A glutamate on one helix of the target, a RelE/ParE family toxin of a type II toxin-antitoxin system from Aurantimonas, faced paired arginines in the starting nanobody. All structures and binding effects here were computed, not measured, and may be mistaken.

Target: MPLDVRFDPHAERDLDAIGEFIAKDSPANAVRFLDRVEGFCQKLAEFPEKGRARPDIAPGIRSYSFELRVQVAYRVEDDHLVILRILYAGQRYEDTPD

Starting nanobody: QVKLEESGGGLVQAGRSLRLSCAASEHFSIFRYMGWFRQAPGKERESVAVIFIAGDKKSYADSVKGRFTISRDNAKKTLYLQMNSLKPEDTAVYYCAAIRRSRVNALSWGQGTQVTVSS

Backbone model:
Amino acid sequence: MPLDVRFDPHAERDLDAIGEFIAKDSPANAVRFLDRVEGFCQKLAEFPEKGRARPDIAPGIRSYSFELRVQVAYRVEDDHLVILRILYAGQRYEDTPD
Amino acid sequence: QVKLEESGGGLVQAGRSLRLSCAASEHFSIFRYMGWFRQAPGKERESVAVIFIAGDKKSYADSVKGRFTISRDNAKKTLYLQMNSLKPEDTAVYYCAAIRRSRVNALSWGQGTQVTVSS
């Protein structure tokens, strides 16, 4: 059964920042990109073990690449998938602001 | 569930101005972004202006920069598009759109309001 998807506040701010960045060139591209990222997160909830384990960050964290430029960091909790961060254009989890 | 209702369209002479309004049924804090889109006969719907709610960051299509301004009134739950220096090429149905901050991506559209710019 697919897990319920929840977004950490940091991930919500990541989505805002990415959308704003893309929209500088094209509001249409920003809207389409954000729609694809959110759709990917729903698909990830169907197969949450597909992501690479990241014990270097913390136990239980996984990451998965989306469209080469995006990393989705997440954790599987009881009955839901928590999207922790959405990292764009080579950003690393360790380098993101808290 | 989110309802969006556009108003303010009409027939206007080139060079004149119109202000479109979009009344939302929900407080804007539940949205990631809102925007104005338009569709001319025989063409695909295109984005005109987008506002990201949390940061109040506005972006415009090149064809409208300097002429159109997106704004909002949170208390009235209303999004605006001020359209100055209108051209015949701006003739289209204008749609308000919003997307929720949620676990489910739910893009909502208004019914559209016709803007016709005569030469």
């Amino acid at each position: 059964m697919p897990l319920d998807v929840r977004f950490d506040p940091h991930a919500e701010r990541d989505l805002d920042a990415i959308g704003e960045f893309i929209a500088k060139d094209s509001p249409a591209n920003a809207v389409r990109f954000l729609d694809r990222v959110e759709g990917f997160c729903q698909k990830l909830a169907e197969f949450p073990e597909k992501g690479r384990a990241r014990p270097d960050i913390a136990p239980g964290i996984r990451s998965y690449s989306f469209e080469l430029r995006v990393q989705v960091a997440y954790r599987v909790e009881d009955d839901h998938l928590v999207i922790l961060r959405i990292l764009y254009a080579g950003q690393r989890y360790e380098d993101t602001p808290d | 569930q989110v309802k969006l209702e556009e108003s303010g369209g009409g027939l206007v002479q080139a060079g004149r101005s119109l202000r479109l309004s979009c009344a939302a049924s929900e407080h804007f804090s539940i949205f990631r972004y809102m925007g104005w889109f338009r569709q001319a006969p025989g063409k695909e719907r295109e984005s005109v202006a987008v506002i990201f709610i949390a940061g109040d960051k506005k972006s415009y299509a090149d064809s409208v920069k300097g002429r159109f301004t997106i704004s909002r009134d949170n208390a009235k739950k209303t999004l605006y598009l001020q359209m100055n220096s209108l051209k015949p090429e701006d003739t289209a149905v204008y749609y308000c759109a919003a997307i929720r901050r949620s676990r489910v991506n739910a893009l909502s559209w208004g019914q559209g309001t016709q803007v016709t710019v005569s030469s």

That glutamate was E12, numbering sequentially along each chain. The binder's R32 (CDR1) and R101 (CDR3) formed salt bridges with it and with target D16, and R32 also reached target E38. Nearby, the binder's Y33, V50 and F52 covered a largely nonpolar patch that included target A23, P27, V31 and L34. The starting nanobody served as the working design.

The model said R101→Y greatly weakened the interface. The CDR3 arginine had paired with target E12 and D16, and the mutant had no dependable pose. A neutral ring probably could not replace a positive charge between those acids.

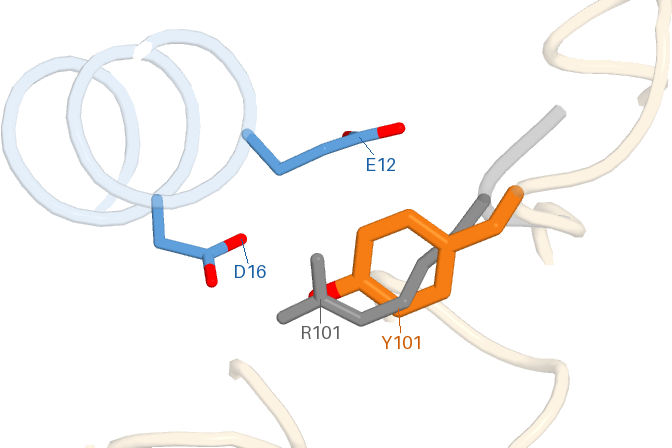
R101→Y laid onto the earlier pose beside target E12 and D16, with the old side chain gray, the new one orange and target residues blue. These views use one predicted model apiece and draw its polar contacts as dashes; only those that persist from model to model count as bonds in the text.

Once I30→D was introduced in CDR1, the nanobody became a far weaker predicted binder, with no reliable placement. I30 had made no steady contact with the target, so the contacts did not explain the loss.

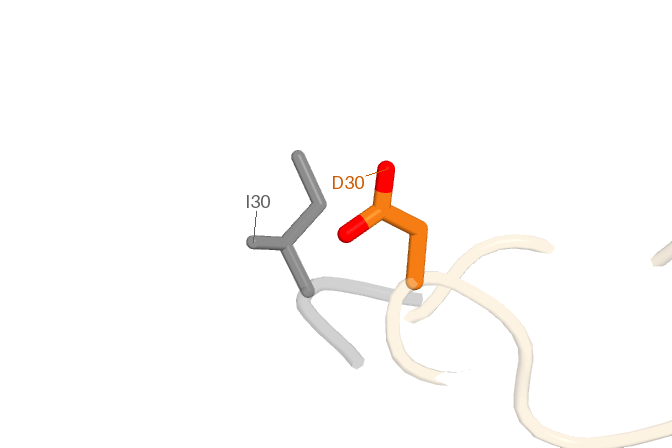
I30→D, with no target residue close enough to draw.

The mutant bearing R103→T was predicted to stick far better than the working design. This CDR3 arginine had no steady partner, and threonine only grazed target F7. Its neighbors gained more: binder V104 settled against target E38, and N105 hydrogen-bonded to E38 and Q42, although binder R32 lost its bridge to E38. Shedding a long, unpaired side chain may have let the loop lie closer. This became the working design.

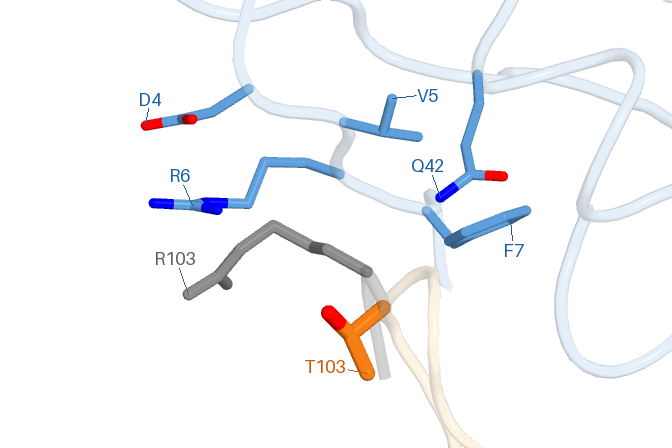
R103→T with target D4, V5, R6, F7 and Q42.

The computed effect of G55→D in CDR2 was a large reduction in binding. Glycine had just brushed target E20, and the mutant could not be placed with confidence. Aspartate may have been repelled by that glutamate, or the loop may have needed glycine's flexibility.

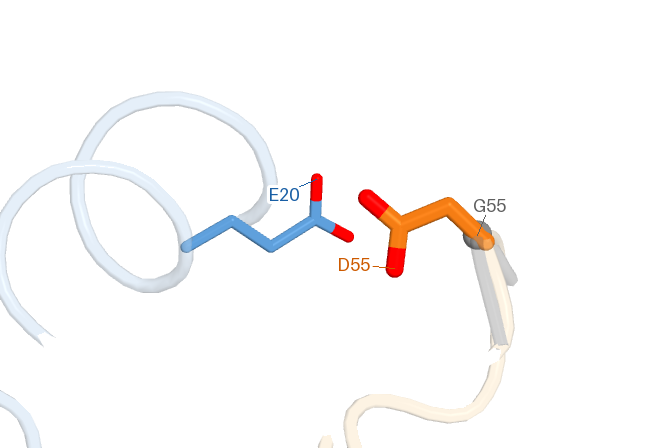
G55→D laid onto the earlier pose beside target E20.

With Y33→D in place, predicted binding fell steeply. The CDR1 ring had rested on target V31 and L34, and no credible pose survived its replacement. A short, charged side chain was presumably a poor cover for those hydrophobic residues.

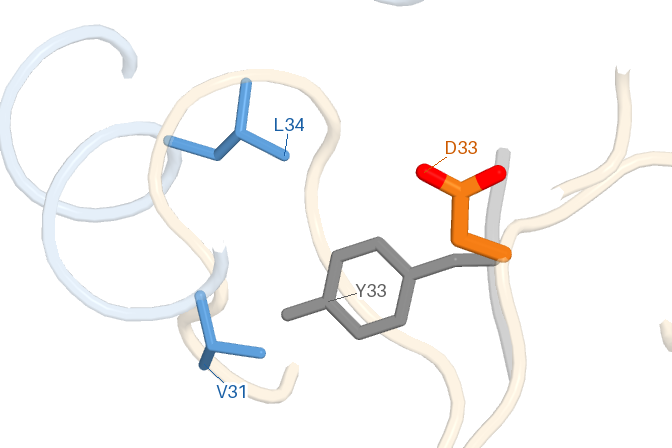
Y33→D laid onto the earlier pose beside target V31 and L34.

Given V50→G and R101→D together, affinity was expected to drop sharply, and the pose was uncertain. One change removed the CDR2 side chain that lay against target P27. The other put an acid where arginine had bridged target E12 and D16. Losing R101 had already been costly, so the valine's share was unknown.

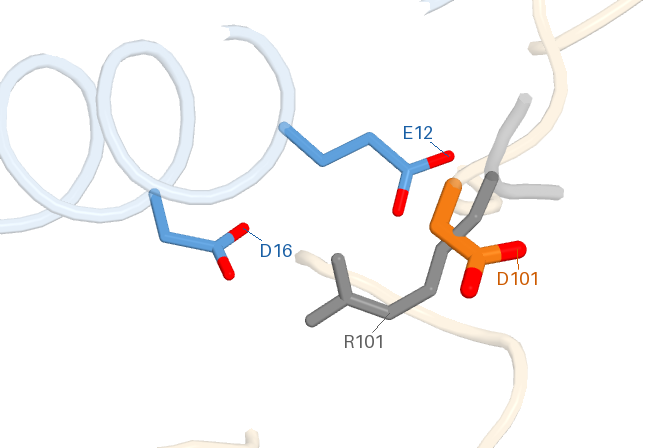
R101→D with target E12 and D16.

The model said G55→D with S102→N severely weakened the interface, leaving no trustworthy pose. In the working design, G55 skimmed target E20, while S102 in CDR3 hydrogen-bonded to target E12 through both backbone and side chain. G55→D had done similar damage alone, so little could be learned about asparagine.

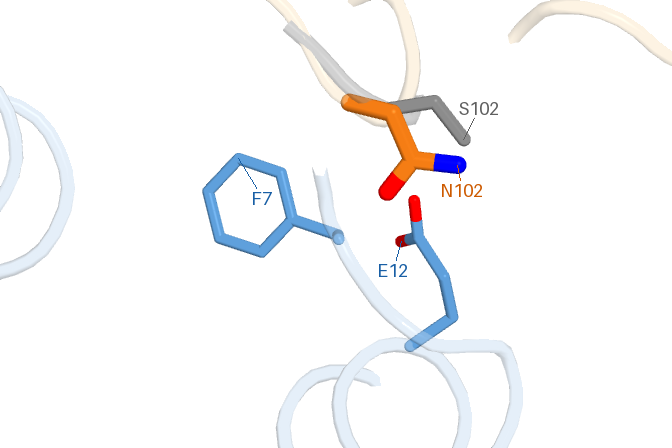
S102→N laid onto the earlier pose beside target F7 and E12.

Once D56→N and K57→F were introduced in CDR2, the nanobody became a tighter predicted binder. Position 56 had no steady contact before or after. Lysine had leaned on target E20, whereas phenylalanine spread across E20, A23 and K24, and the binder's framework S47 picked up contact with target P27. Broader coverage or removal of a positive charge near K24 may have helped, but neither change was tested alone. Both entered the working design.

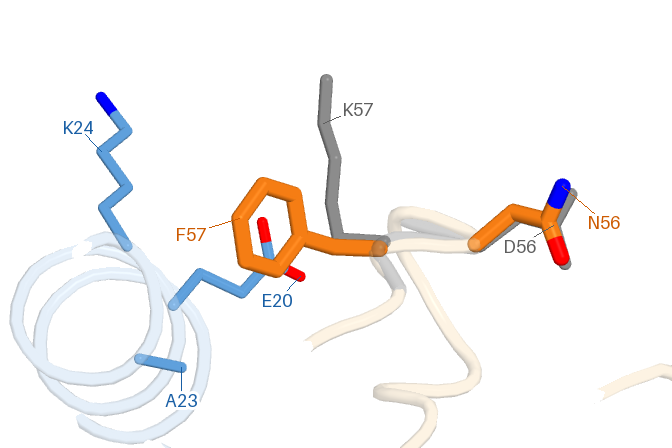
K57→F and D56→N with target E20, A23 and K24.

The mutant bearing S59→R was predicted to stick far worse than the working design. The CDR2 serine had nestled against target A23 and P27, hydrogen-bonding to the A23 backbone. Arginine gave no dependable pose, probably because it was too large for that space.

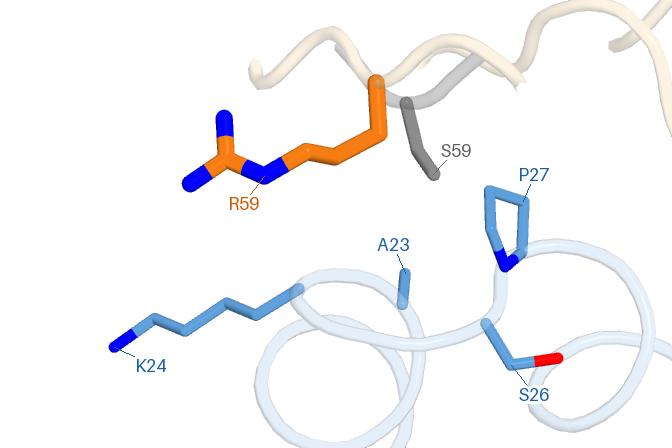
S59→R with target A23, K24, S26 and P27.

The modelled effect of R32→Y was a large loss of binding, with no convincing placement. Arginine had bridged target E12 and D16, hydrogen-bonded to the E12 backbone and lain against L15. Tyrosine could offer bulk but no charge, which suggested that this acidic spot needed both arginines.

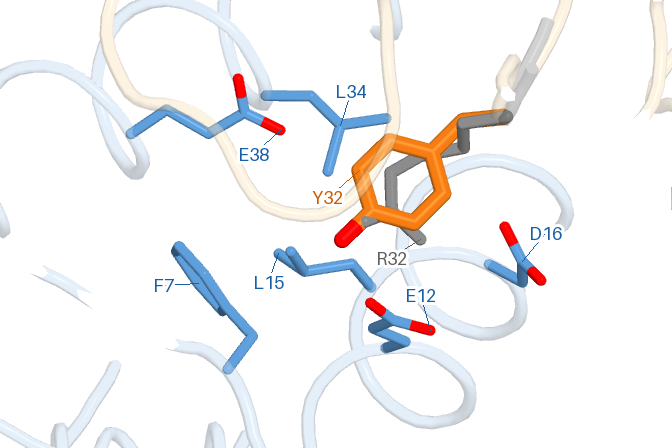
R32→Y with target F7, E12, L15, D16, L34 and E38.

With I99→K in CDR3, predicted binding rose. Isoleucine had made only glancing contact with target E38, whereas lysine formed a salt bridge with it, giving that acid a positive partner again. This apparently outweighed a lost contact between binder F37 and target V31. The lysine joined the working design.

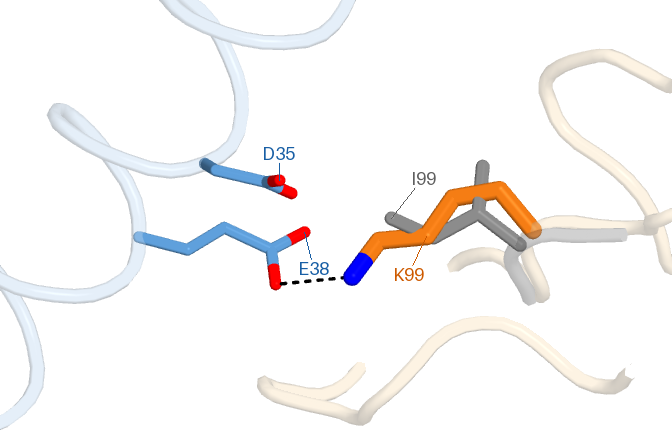
I99→K with target D35 and E38.

After F57→Y, affinity was expected to stay about the same. Tyrosine covered target E20, A23 and K24 just as phenylalanine had, and its hydroxyl brought no evident benefit. The working design kept F57.

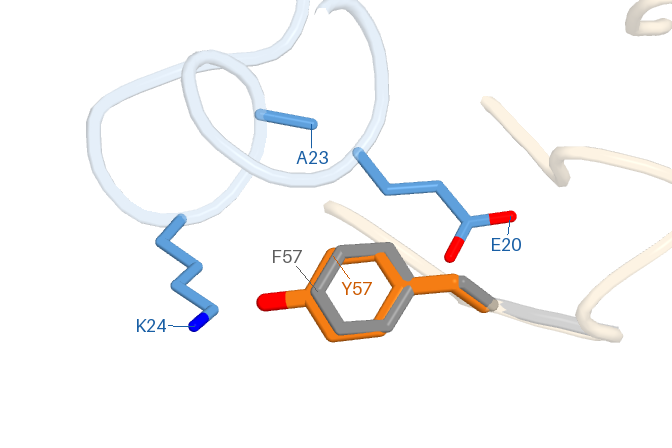
F57→Y with target E20, A23 and K24.

The model said K99→N with V104→L left the interface about as strong. Asparagine gave up the bridge to target E38. Leucine kept valine's contacts with target V5 and E38 but exchanged F7 for Q42. Elsewhere, binder R32 met target L34, F37 regained target V31, and the backbone of binder A106 hydrogen-bonded to E38. These gains may have offset the missing bridge, though the changes were not separated. Neither was kept.

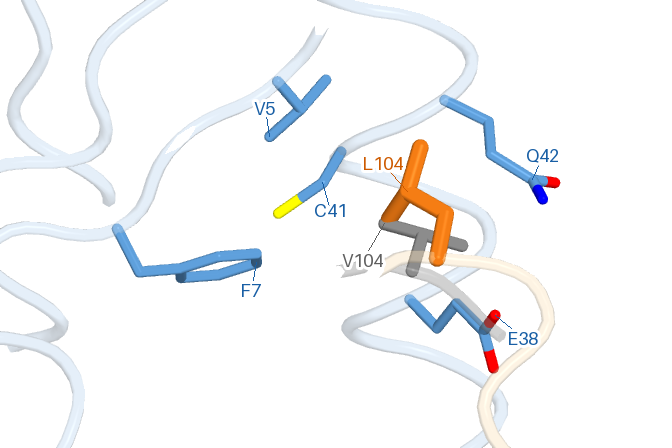
V104→L with target V5, F7, E38, C41 and Q42.

Once F57→E was introduced, the predicted binder was neither tighter nor weaker, and F57 stayed. Glutamate still lay along target E20 and K24 but lost A23, while binder A54 gained contact with target D16. An aromatic ring was therefore apparently unnecessary here, which cautioned against crediting the earlier CDR2 gain to the ring itself.

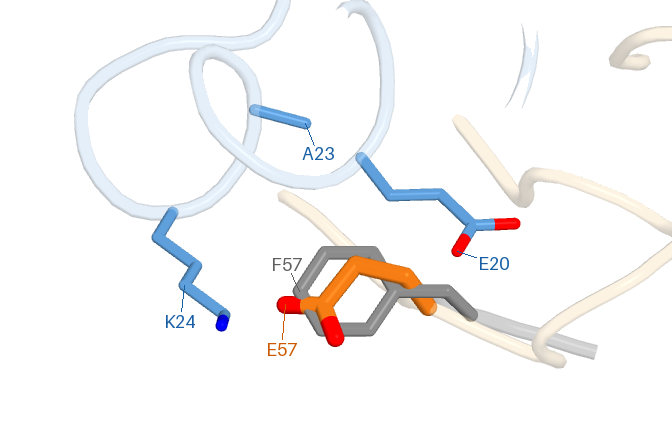
F57→E with target E20, A23 and K24.

The mutant bearing S102→V was predicted to stick about as well as the working design, which kept its serine. Valine lost the side-chain hydrogen bond to target E12, preserved the one from its backbone, and added a backbone-to-backbone bond with target F7. The main chain seemed to matter more than the hydroxyl.

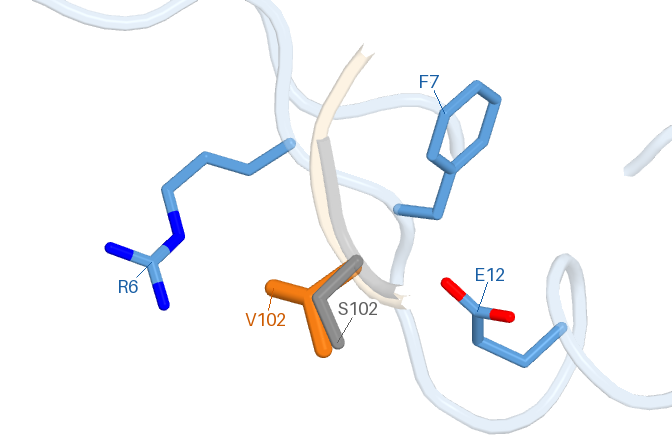
S102→V with target R6, F7 and E12.

The computed effect of Y33→F was neutral, and the change was not adopted. Phenylalanine sat on target V31 and L34 as tyrosine had. Set beside the aspartate mutant, this suggested that the hydrophobic ring did the work.

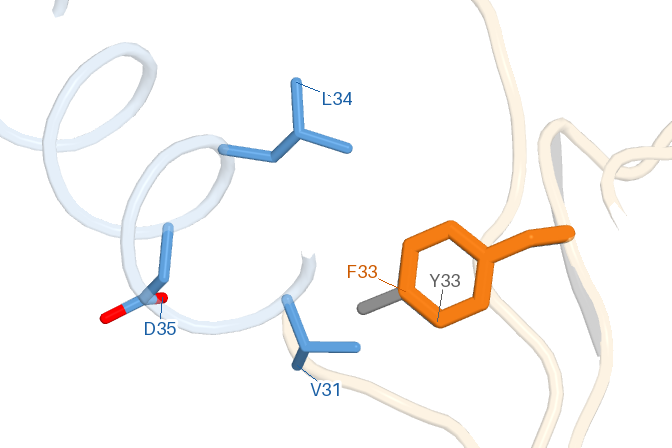
Y33→F with target V31, L34 and D35.

With S59→A in place, predicted binding stayed level. Alanine still touched target A23 but lost the hydrogen bond and the contact with P27. Binder F52 and F57 also slipped off A23, and S47 lost its bond to the target A28 backbone. The contacts did not explain why this cost so little, but small size appeared more important than the hydroxyl. Serine was retained.

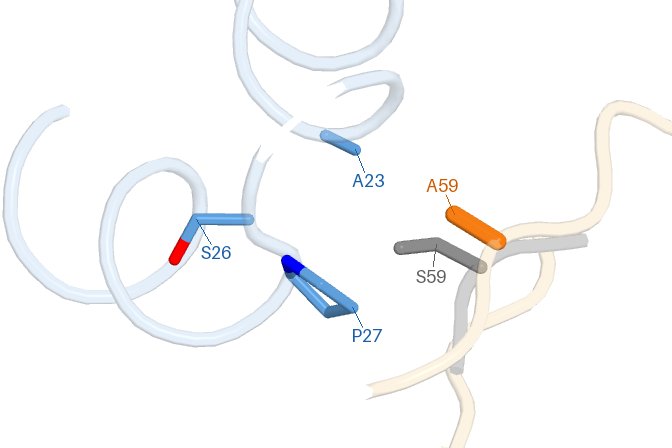
S59→A with target A23, S26 and P27.

The best design overall carried R103→T, D56→N, K57→F and I99→K. It had a confidently modelled interface and was predicted to bind far better than the starting nanobody.

Final nanobody: QVKLEESGGGLVQAGRSLRLSCAASEHFSIFRYMGWFRQAPGKERESVAVIFIAGNFKSYADSVKGRFTISRDNAKKTLYLQMNSLKPEDTAVYYCAAKRRSTVNALSWGQGTQVTVSS

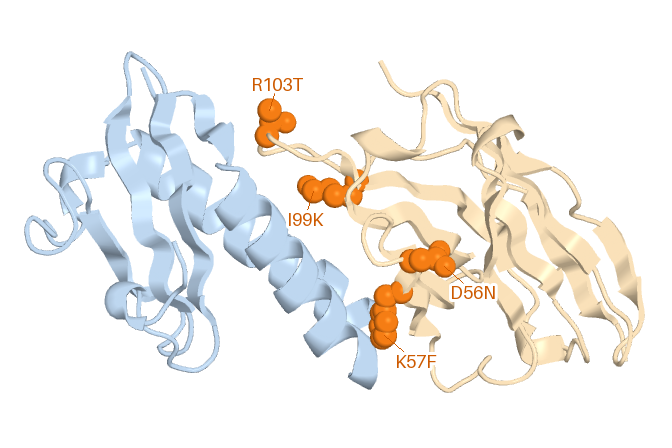
The final complex, with the target pale blue, the binder pale orange and side chains that differ from the start as orange spheres.

Taken together, the predictions favored positive charge facing the target's acids: arginines at binder positions 32 and 101 for E12 and D16, and lysine at 99 for E38, although that bridge could be given up in a mutant that also carried leucine at 104. They favored an aromatic ring at binder position 33 over target V31 and L34, and a small residue at 59 beside target A23 and P27. Binder V50 and F52 covered the same patch, but neither was varied alone. In CDR3, threonine was strongly preferred to arginine at 103, with V104 and N105 meeting the target around E38. Binder position 57 accepted phenylalanine, tyrosine or glutamate, and 102 accepted serine or valine. The changes to avoid, by these predictions, were replacing either arginine facing E12, crowding binder position 59, and putting aspartate at binder position 30, 33 or 55.